Substitutions in a minibinder against a DUF1508 domain-containing protein

A site made mostly of β-strands poses a double chemical problem: exposed backbone groups need hydrogen-bond partners, while the side chains alongside them need a complementary surface. On this target, a DUF1508 domain-containing protein from Actinomycetes, those side chains ranged from small aliphatic groups and a tyrosine to polar and charged ones. All structures and binding effects described here were computed, and none was measured.

Target sequence: MSVQVSCSGMIDPVDAINKSNVQSAVVEGRTLELRQGDVGGVQHAWARLSDAHDGDVVWLEISGDGGKTWIKCDRRTIRAGRRNYTDAQRTVNDAQVCMRAVAQLGDSRYQTAAWC

Starting minibinder, 70 residues: QLYVRKYEVDEKNGIYAFVDEKGNLHIYIRDGFSATFAKGIEVRVDFDKDRVRIYDLRNDKLIFSAEVKQ

Computed backbone of the complex, before any changes:
Amino acid sequence: MSVQVSCSGMIDPVDAINKSNVQSAVVEGRTLELRQGDVGGVQHAWARLSDAHDGDVVWLEISGDGGKTWIKCDRRTIRAGRRNYTDAQRTVNDAQVCMRAVAQLGDSRYQTAAWC
Amino acid sequence: QLYVRKYEVDEKNGIYAFVDEKGNLHIYIRDGFSATFAKGIEVRVDFDKDRVRIYDLRNDKLIFSAEVKQ
């Protein structure tokens, strides 16, 4: 059994509070982060790529089947002076709904562990 | 340490690696961390207690590091 997931309704987490990393990895000198925080009193998660270089790509992936399959949300190419993080999606208190942060650095791709 | 050039498994530490049809190296670590490296990259994987590190064998640079939780 699975839960329907989508990229709809994602919002900029710029004003999120109580933020923290729930998963992270250092990848080719960048820090790939799965972030969580509260926006309007509702927990959200998003991907961030700290210490990114121009041309790096970051996105959030969401699963409704416990990490078996993933949809790709809010894929962003990093540019100087622009944000290094994705829009955020509401978390769901359901073990079938998982999120992870993903980065593409040149021809190599890196993923955090899933957070369910 | 696990030196990965083709297909390798470290059951003790939950590390699985293979080279796909296009020559890209896939590494999967328990808890769900993973990496896919471009064709021609060879690595060594060092698992110390609760941290995994992956080094590019060509230049000895650290290219992946994460805390692996139980």

The starting binder met the target with two strands. Its strand 4, including residues 33 to 37, paired with the backbone of target Arg109 and Gln111. Its strand 7, including residues 63 to 66, paired with target Val26 and Glu28. Every substitution was made in the binder, on the running best at the time.

1. Swapping in Gly32Glu + Phe33Leu + Ser65Asp was predicted to give a much weaker binder, and the starting design stayed. Binder Phe33 had rested on target Ser24, Ala25, Thr112 and Ala113, with Gly32 grazing the last two and Ser65 pairing with target Val26. The variant could not be placed reliably, so the loss could not be traced to any one contact.

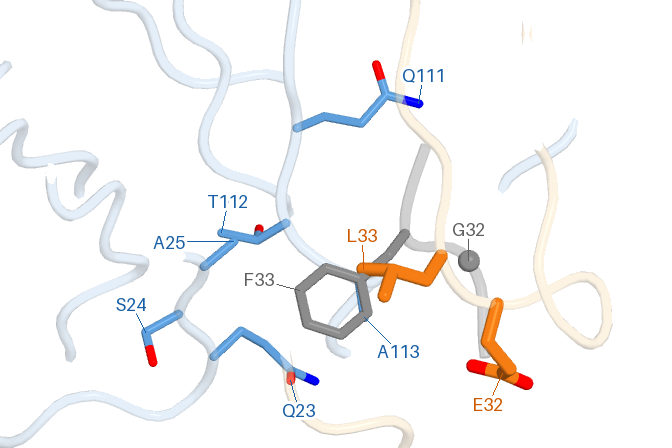
Phe33Leu and Gly32Glu near target Ser24, Ala25, Thr112 and Ala113, with old side chains in gray, new ones in orange and target residues in blue. The close-ups each come from a single predicted structure, whose polar contacts are dashed; the discussion ignores those that don't recur across predictions.

2. With Asp31Ile + Ala35Ser + Ile63Tyr, predicted binding was far looser than for the running best, and the variant was dropped. Binder Ala35 had lain against target Tyr110 and binder Ile63 against target Glu28, while Asp31 made only glancing contact. No dependable binding mode emerged. Added polarity at 35 or bulk at 63 may have been responsible.

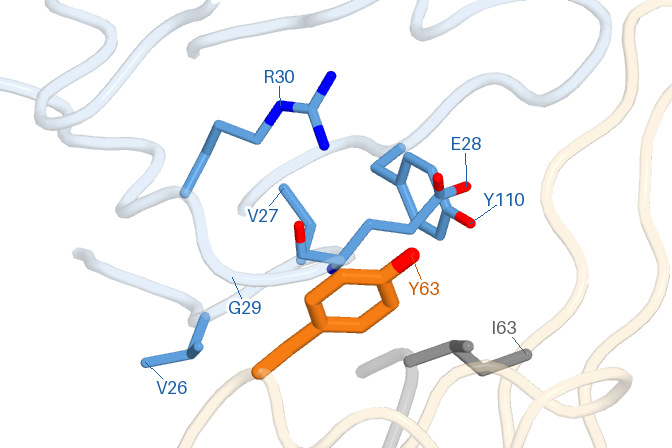
Ile63Tyr, overlaid on the earlier design's pose, near target Val27, Glu28 and Tyr110.

3. In silico, Ala38Pro + Phe64Asn + Lys69Arg sharply lowered expected affinity and was not kept. Binder Ala38 had contacted target Asp107 and Ser108, Lys69 had hardly reached the target, and Phe64 had covered target Ala25, Val27 and Tyr110. The variant's position was uncertain. Putting a small polar amide on that hydrophobic patch was a plausible cause, though it was not tested alone.

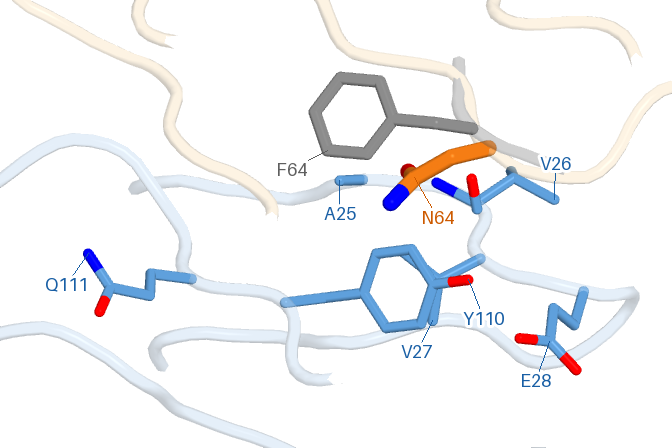
Phe64Asn, overlaid on the earlier design's pose, near target Ala25, Val27 and Tyr110.

4. The Ala35Leu + Ala38Glu + Lys69Glu variant was predicted to be less able to bind and was set aside. It had no well-defined placement. Leucine may have crowded target Tyr110, where binder Ala35 had fitted, and Glu38 may have been repelled by target Asp107, which the alanine had touched.

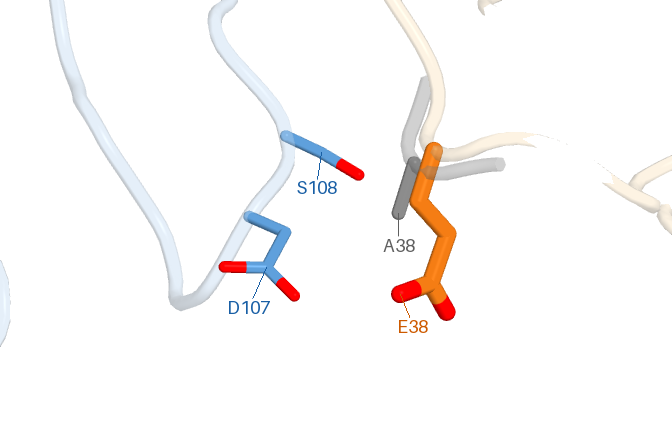
Ala38Glu beside target Asp107 and Ser108.

5. Swapping in Ser65Val gave a weaker binder in the model, so serine stayed. Both residues made the same backbone hydrogen bond with target Val26. Valine generally suits strands, and the contacts did not explain the loss.

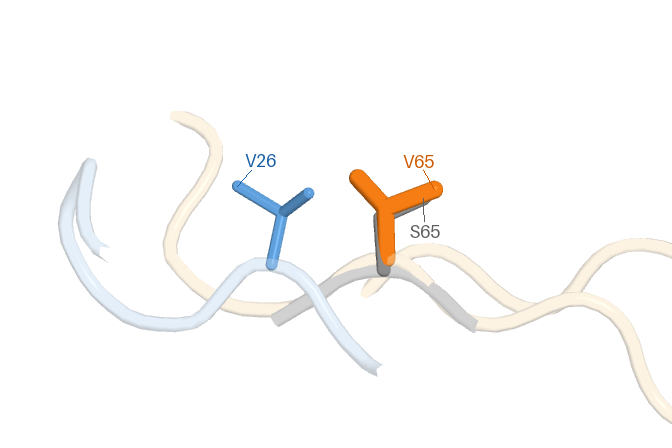
Ser65Val beside target Val26.

6. Ile63Leu was predicted to bind far more tightly than the running best and replaced it. Like isoleucine, leucine paired with the backbone of target Glu28 and lay against that residue. Moving the branch point one carbon away from the backbone may have eased the fit, although the unchanged contacts did not account for so large a gain.

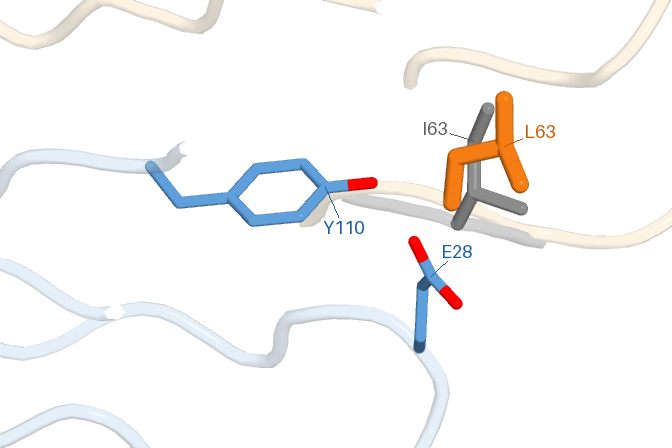
Ile63Leu with target Glu28 and Tyr110.

7. Ala35Leu lowered computed affinity and was not kept. Either side chain at this strand 4 position touched target Tyr110, so the larger one found no new partner. This suggested that the space beside the ring suited a methyl group better than a branched chain.

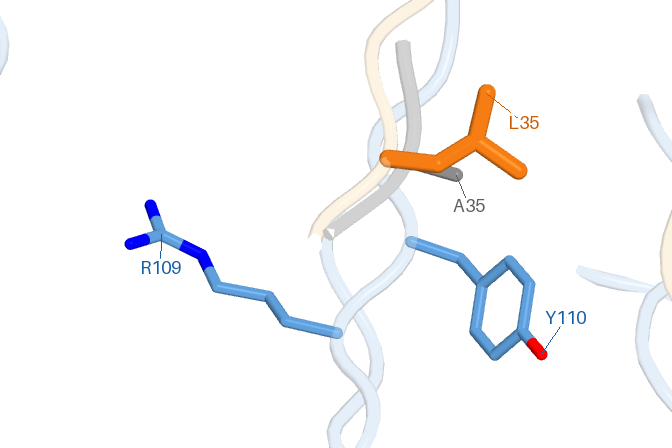
Ala35Leu with target Arg109 and Tyr110.

8. The Glu11Lys + Ala38Pro + Ser65Glu variant was expected to be better able to bind and became the running best. In the loop after strand 4, Pro38 stayed against target Asp107 but lost alanine's backbone hydrogen bond to target Ser108, which binder Phe37 now touched. Binder Glu65 kept the pairing with target Val26, and position 11 had no lasting contact before or after. Proline may have stiffened the loop, but its contribution was not isolated.

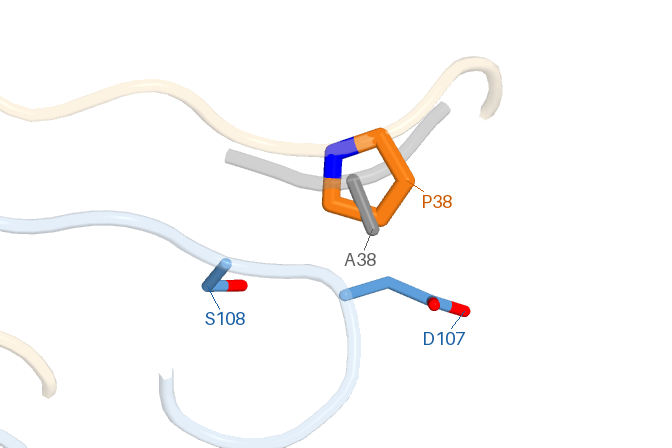
Ala38Pro beside target Asp107 and Ser108.

9. Swapping in Tyr28Phe + Ser34Gly + Thr36Ile was predicted to make a stronger binder, and all three were carried forward. Binder Ile36 kept the backbone pairing with target Arg109 and added packing, plausibly along arginine's aliphatic stem. Binder Gly34 gave up serine's additional hydrogen bond to target Gln111 but kept the backbone pairing. Nearby, binder Asp31 and Gly32 gained backbone hydrogen bonds to target Ala114 and Gln111, respectively, while position 28 remained without steady contact. The extended pairing may have helped, but the credit belonged to the set.

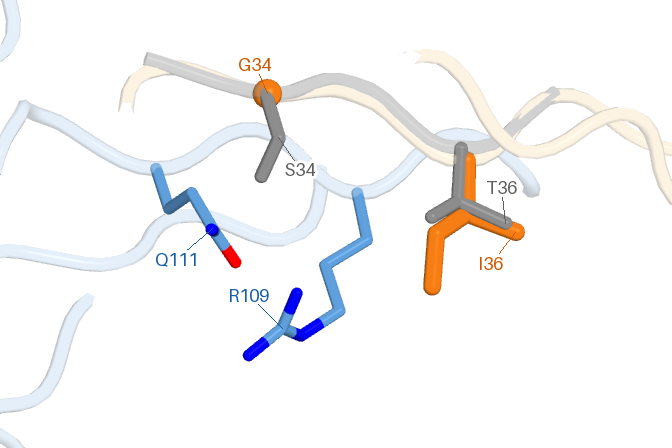
Ser34Gly and Thr36Ile with target Arg109 and Gln111.

10. With Phe33Leu + Phe37Tyr + Lys69Asn, modelled binding was about on par with the running best, which stayed. Binder Leu33 retained target Thr112 and Ala113 but no longer reached Ser24 and Ala25. Binder Tyr37 preserved the ring's packing and added a hydrogen bond to target Tyr110, and position 69 had no stable contact either way. The changes may have cancelled, or each may have mattered little.

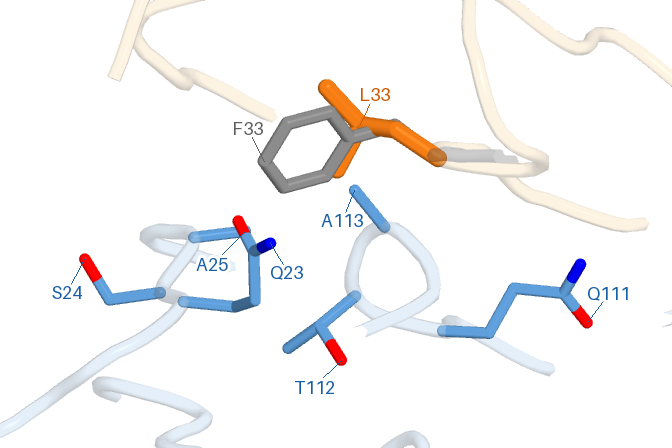
Phe33Leu near target Ser24, Ala25, Thr112 and Ala113.

11. In silico, Asp31Ser + Gly32Tyr + Phe64Ile greatly reduced predicted affinity and was discarded. The backbone hydrogen bonds from binder positions 31 and 32 disappeared, Tyr32 only brushed the target, and binder Phe33 lost touch with target Ala113. Binder Ile64 still met target Ala25, Val27 and Tyr110. Fraying at the start of strand 4 was one possible cause, and poorer coverage without the ring at 64 was another.

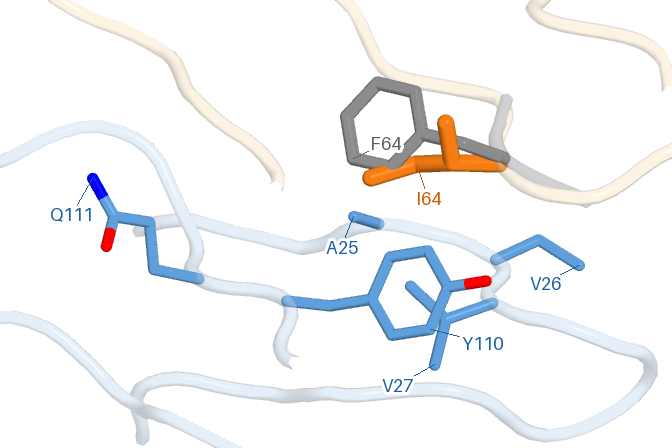
Phe64Ile with target Ala25, Val27 and Tyr110.

12. The Phe64Arg variant was predicted to be far less able to bind and was rejected. With the ring gone from target Ala25, Val27 and Tyr110, no trustworthy arrangement of the complex remained. This single substitution suggested that the patch needed a nonpolar partner, consistent with the earlier variant containing Asn64.

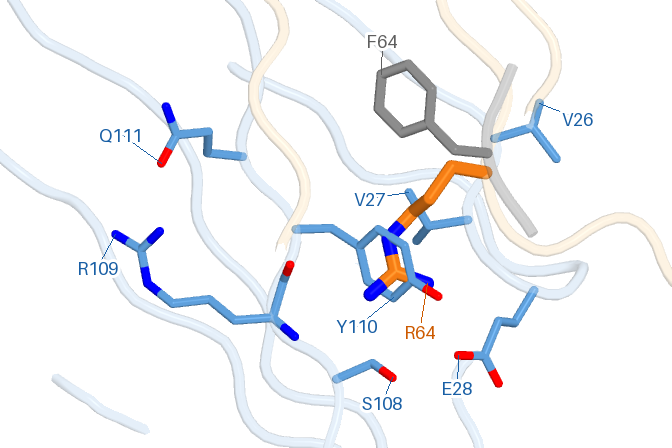
Phe64Arg, overlaid on the earlier design's pose, near target Val27, Glu28 and Tyr110.

13. Swapping in Phe33Met + Ile36Leu + Leu62Ile gave a roughly equal binder by computation, leaving the running best unchanged. Binder Met33, like leucine before it, kept only target Thr112 and Ala113. Binder Leu36 preserved both pairing and packing with target Arg109, and loop position 62 still just skimmed target Glu28. These positions appeared to tolerate conservative hydrophobic exchanges.

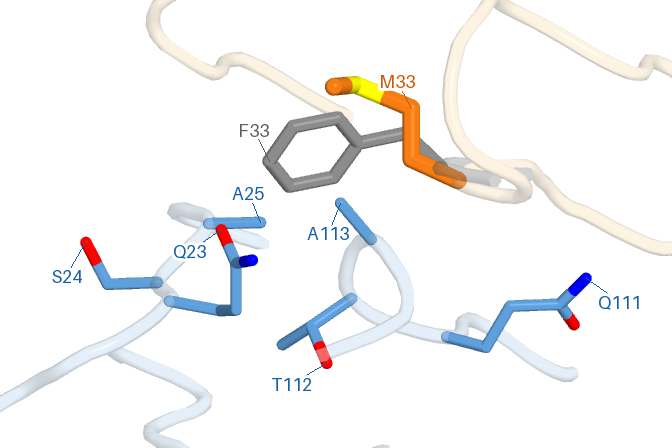
Phe33Met near target Ser24, Ala25, Thr112 and Ala113.

14. Phe37Leu was predicted to bind about as tightly as the running best and was not adopted. Leucine kept the strand 4 contact with target Tyr110 and lost the one with target Ser108. Hydrophobic contact with the tyrosine seemed sufficient here, even without an aromatic ring.

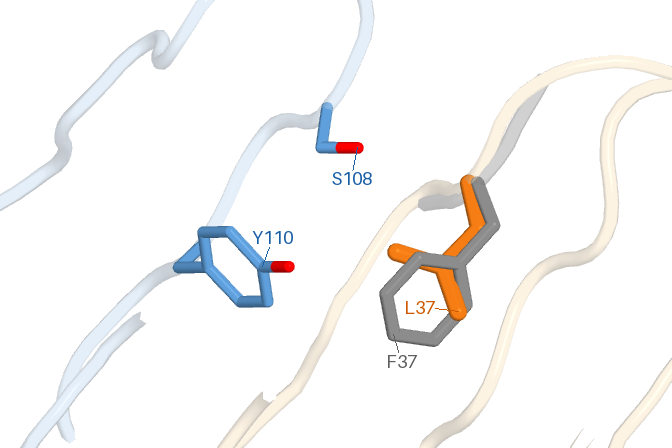
Phe37Leu with target Ser108 and Tyr110.

15. Asp46Glu left computed affinity essentially unaltered, and aspartate stayed. Neither residue at this strand 5 position made sustained contact with the target, which probably explained why lengthening the acid did so little.

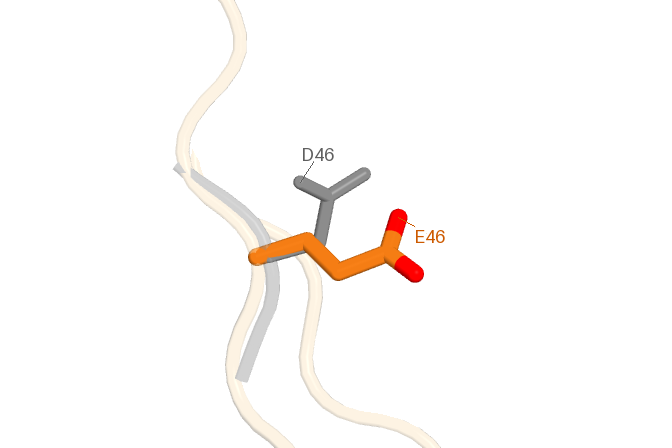
Asp46Glu, with no target residue close enough to be drawn.

16. The Phe33Trp + Ala35Phe + Phe37Ala variant was expected to be much less able to bind and was dropped. Binder Trp33 added target Gln23 to the existing contacts, and Phe35 still met target Tyr110. Binder Ala37, however, lost that tyrosine and only grazed target Ser108. Crowding at 35 and lost packing at 37 were both plausible causes, but the three substitutions could not be separated.

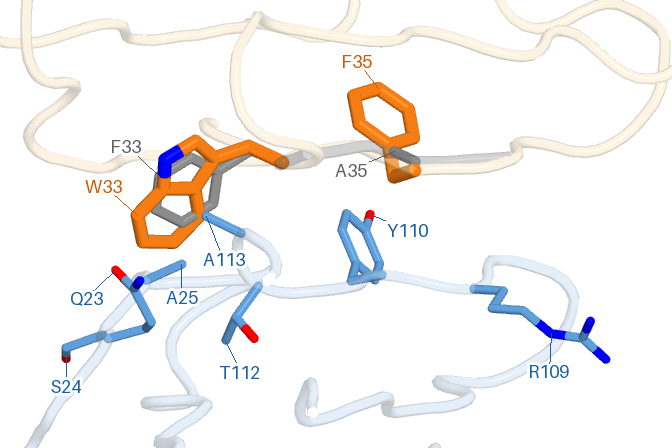
Phe33Trp and Ala35Phe near target Gln23, Ala25, Tyr110 and Thr112.

The best design overall was variant 9, predicted to bind far better than the start and with a confidently modelled interface. It carried Glu11Lys + Tyr28Phe + Ser34Gly + Thr36Ile + Ala38Pro + Ile63Leu + Ser65Glu.

Final sequence: QLYVRKYEVDKKNGIYAFVDEKGNLHIFIRDGFGAIFPKGIEVRVDFDKDRVRIYDLRNDKLLFEAEVKQ

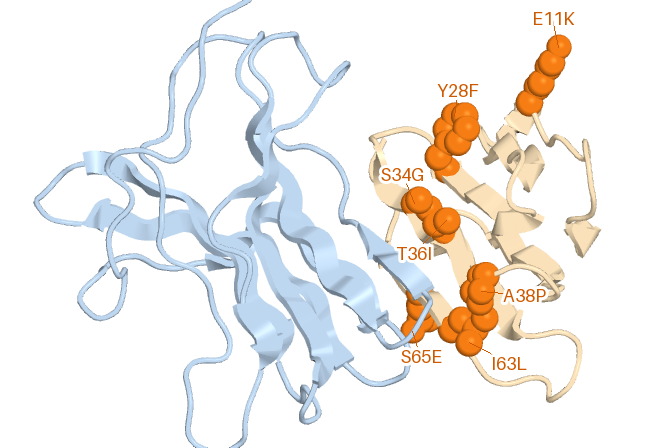
The whole final complex, with the target in pale blue, the binder in pale orange and side chains that differ from the start as orange spheres.

The predictions favored a binder that paired its backbone with both target segments and covered the nonpolar surface around target Ala25, Val27 and Tyr110. On binder strand 7, they favored leucine at 63, the only gain isolated to one substitution, and phenylalanine at 64. On strand 4, they favored a small alanine at 35 among larger hydrophobic residues: phenylalanine or leucine at 37 and, judging from combined substitutions, isoleucine or leucine at 36 and phenylalanine, leucine or methionine at 33. Binder Gly34, Pro38 and Glu65 were supported only as members of improving sets. The predictions argued against arginine at 64, added bulk at 35 and valine at 65. Less directly, they also argued against asparagine at 64, trimming 37 to alanine, and disturbing the backbone hydrogen bonds of binder Asp31 and Gly32.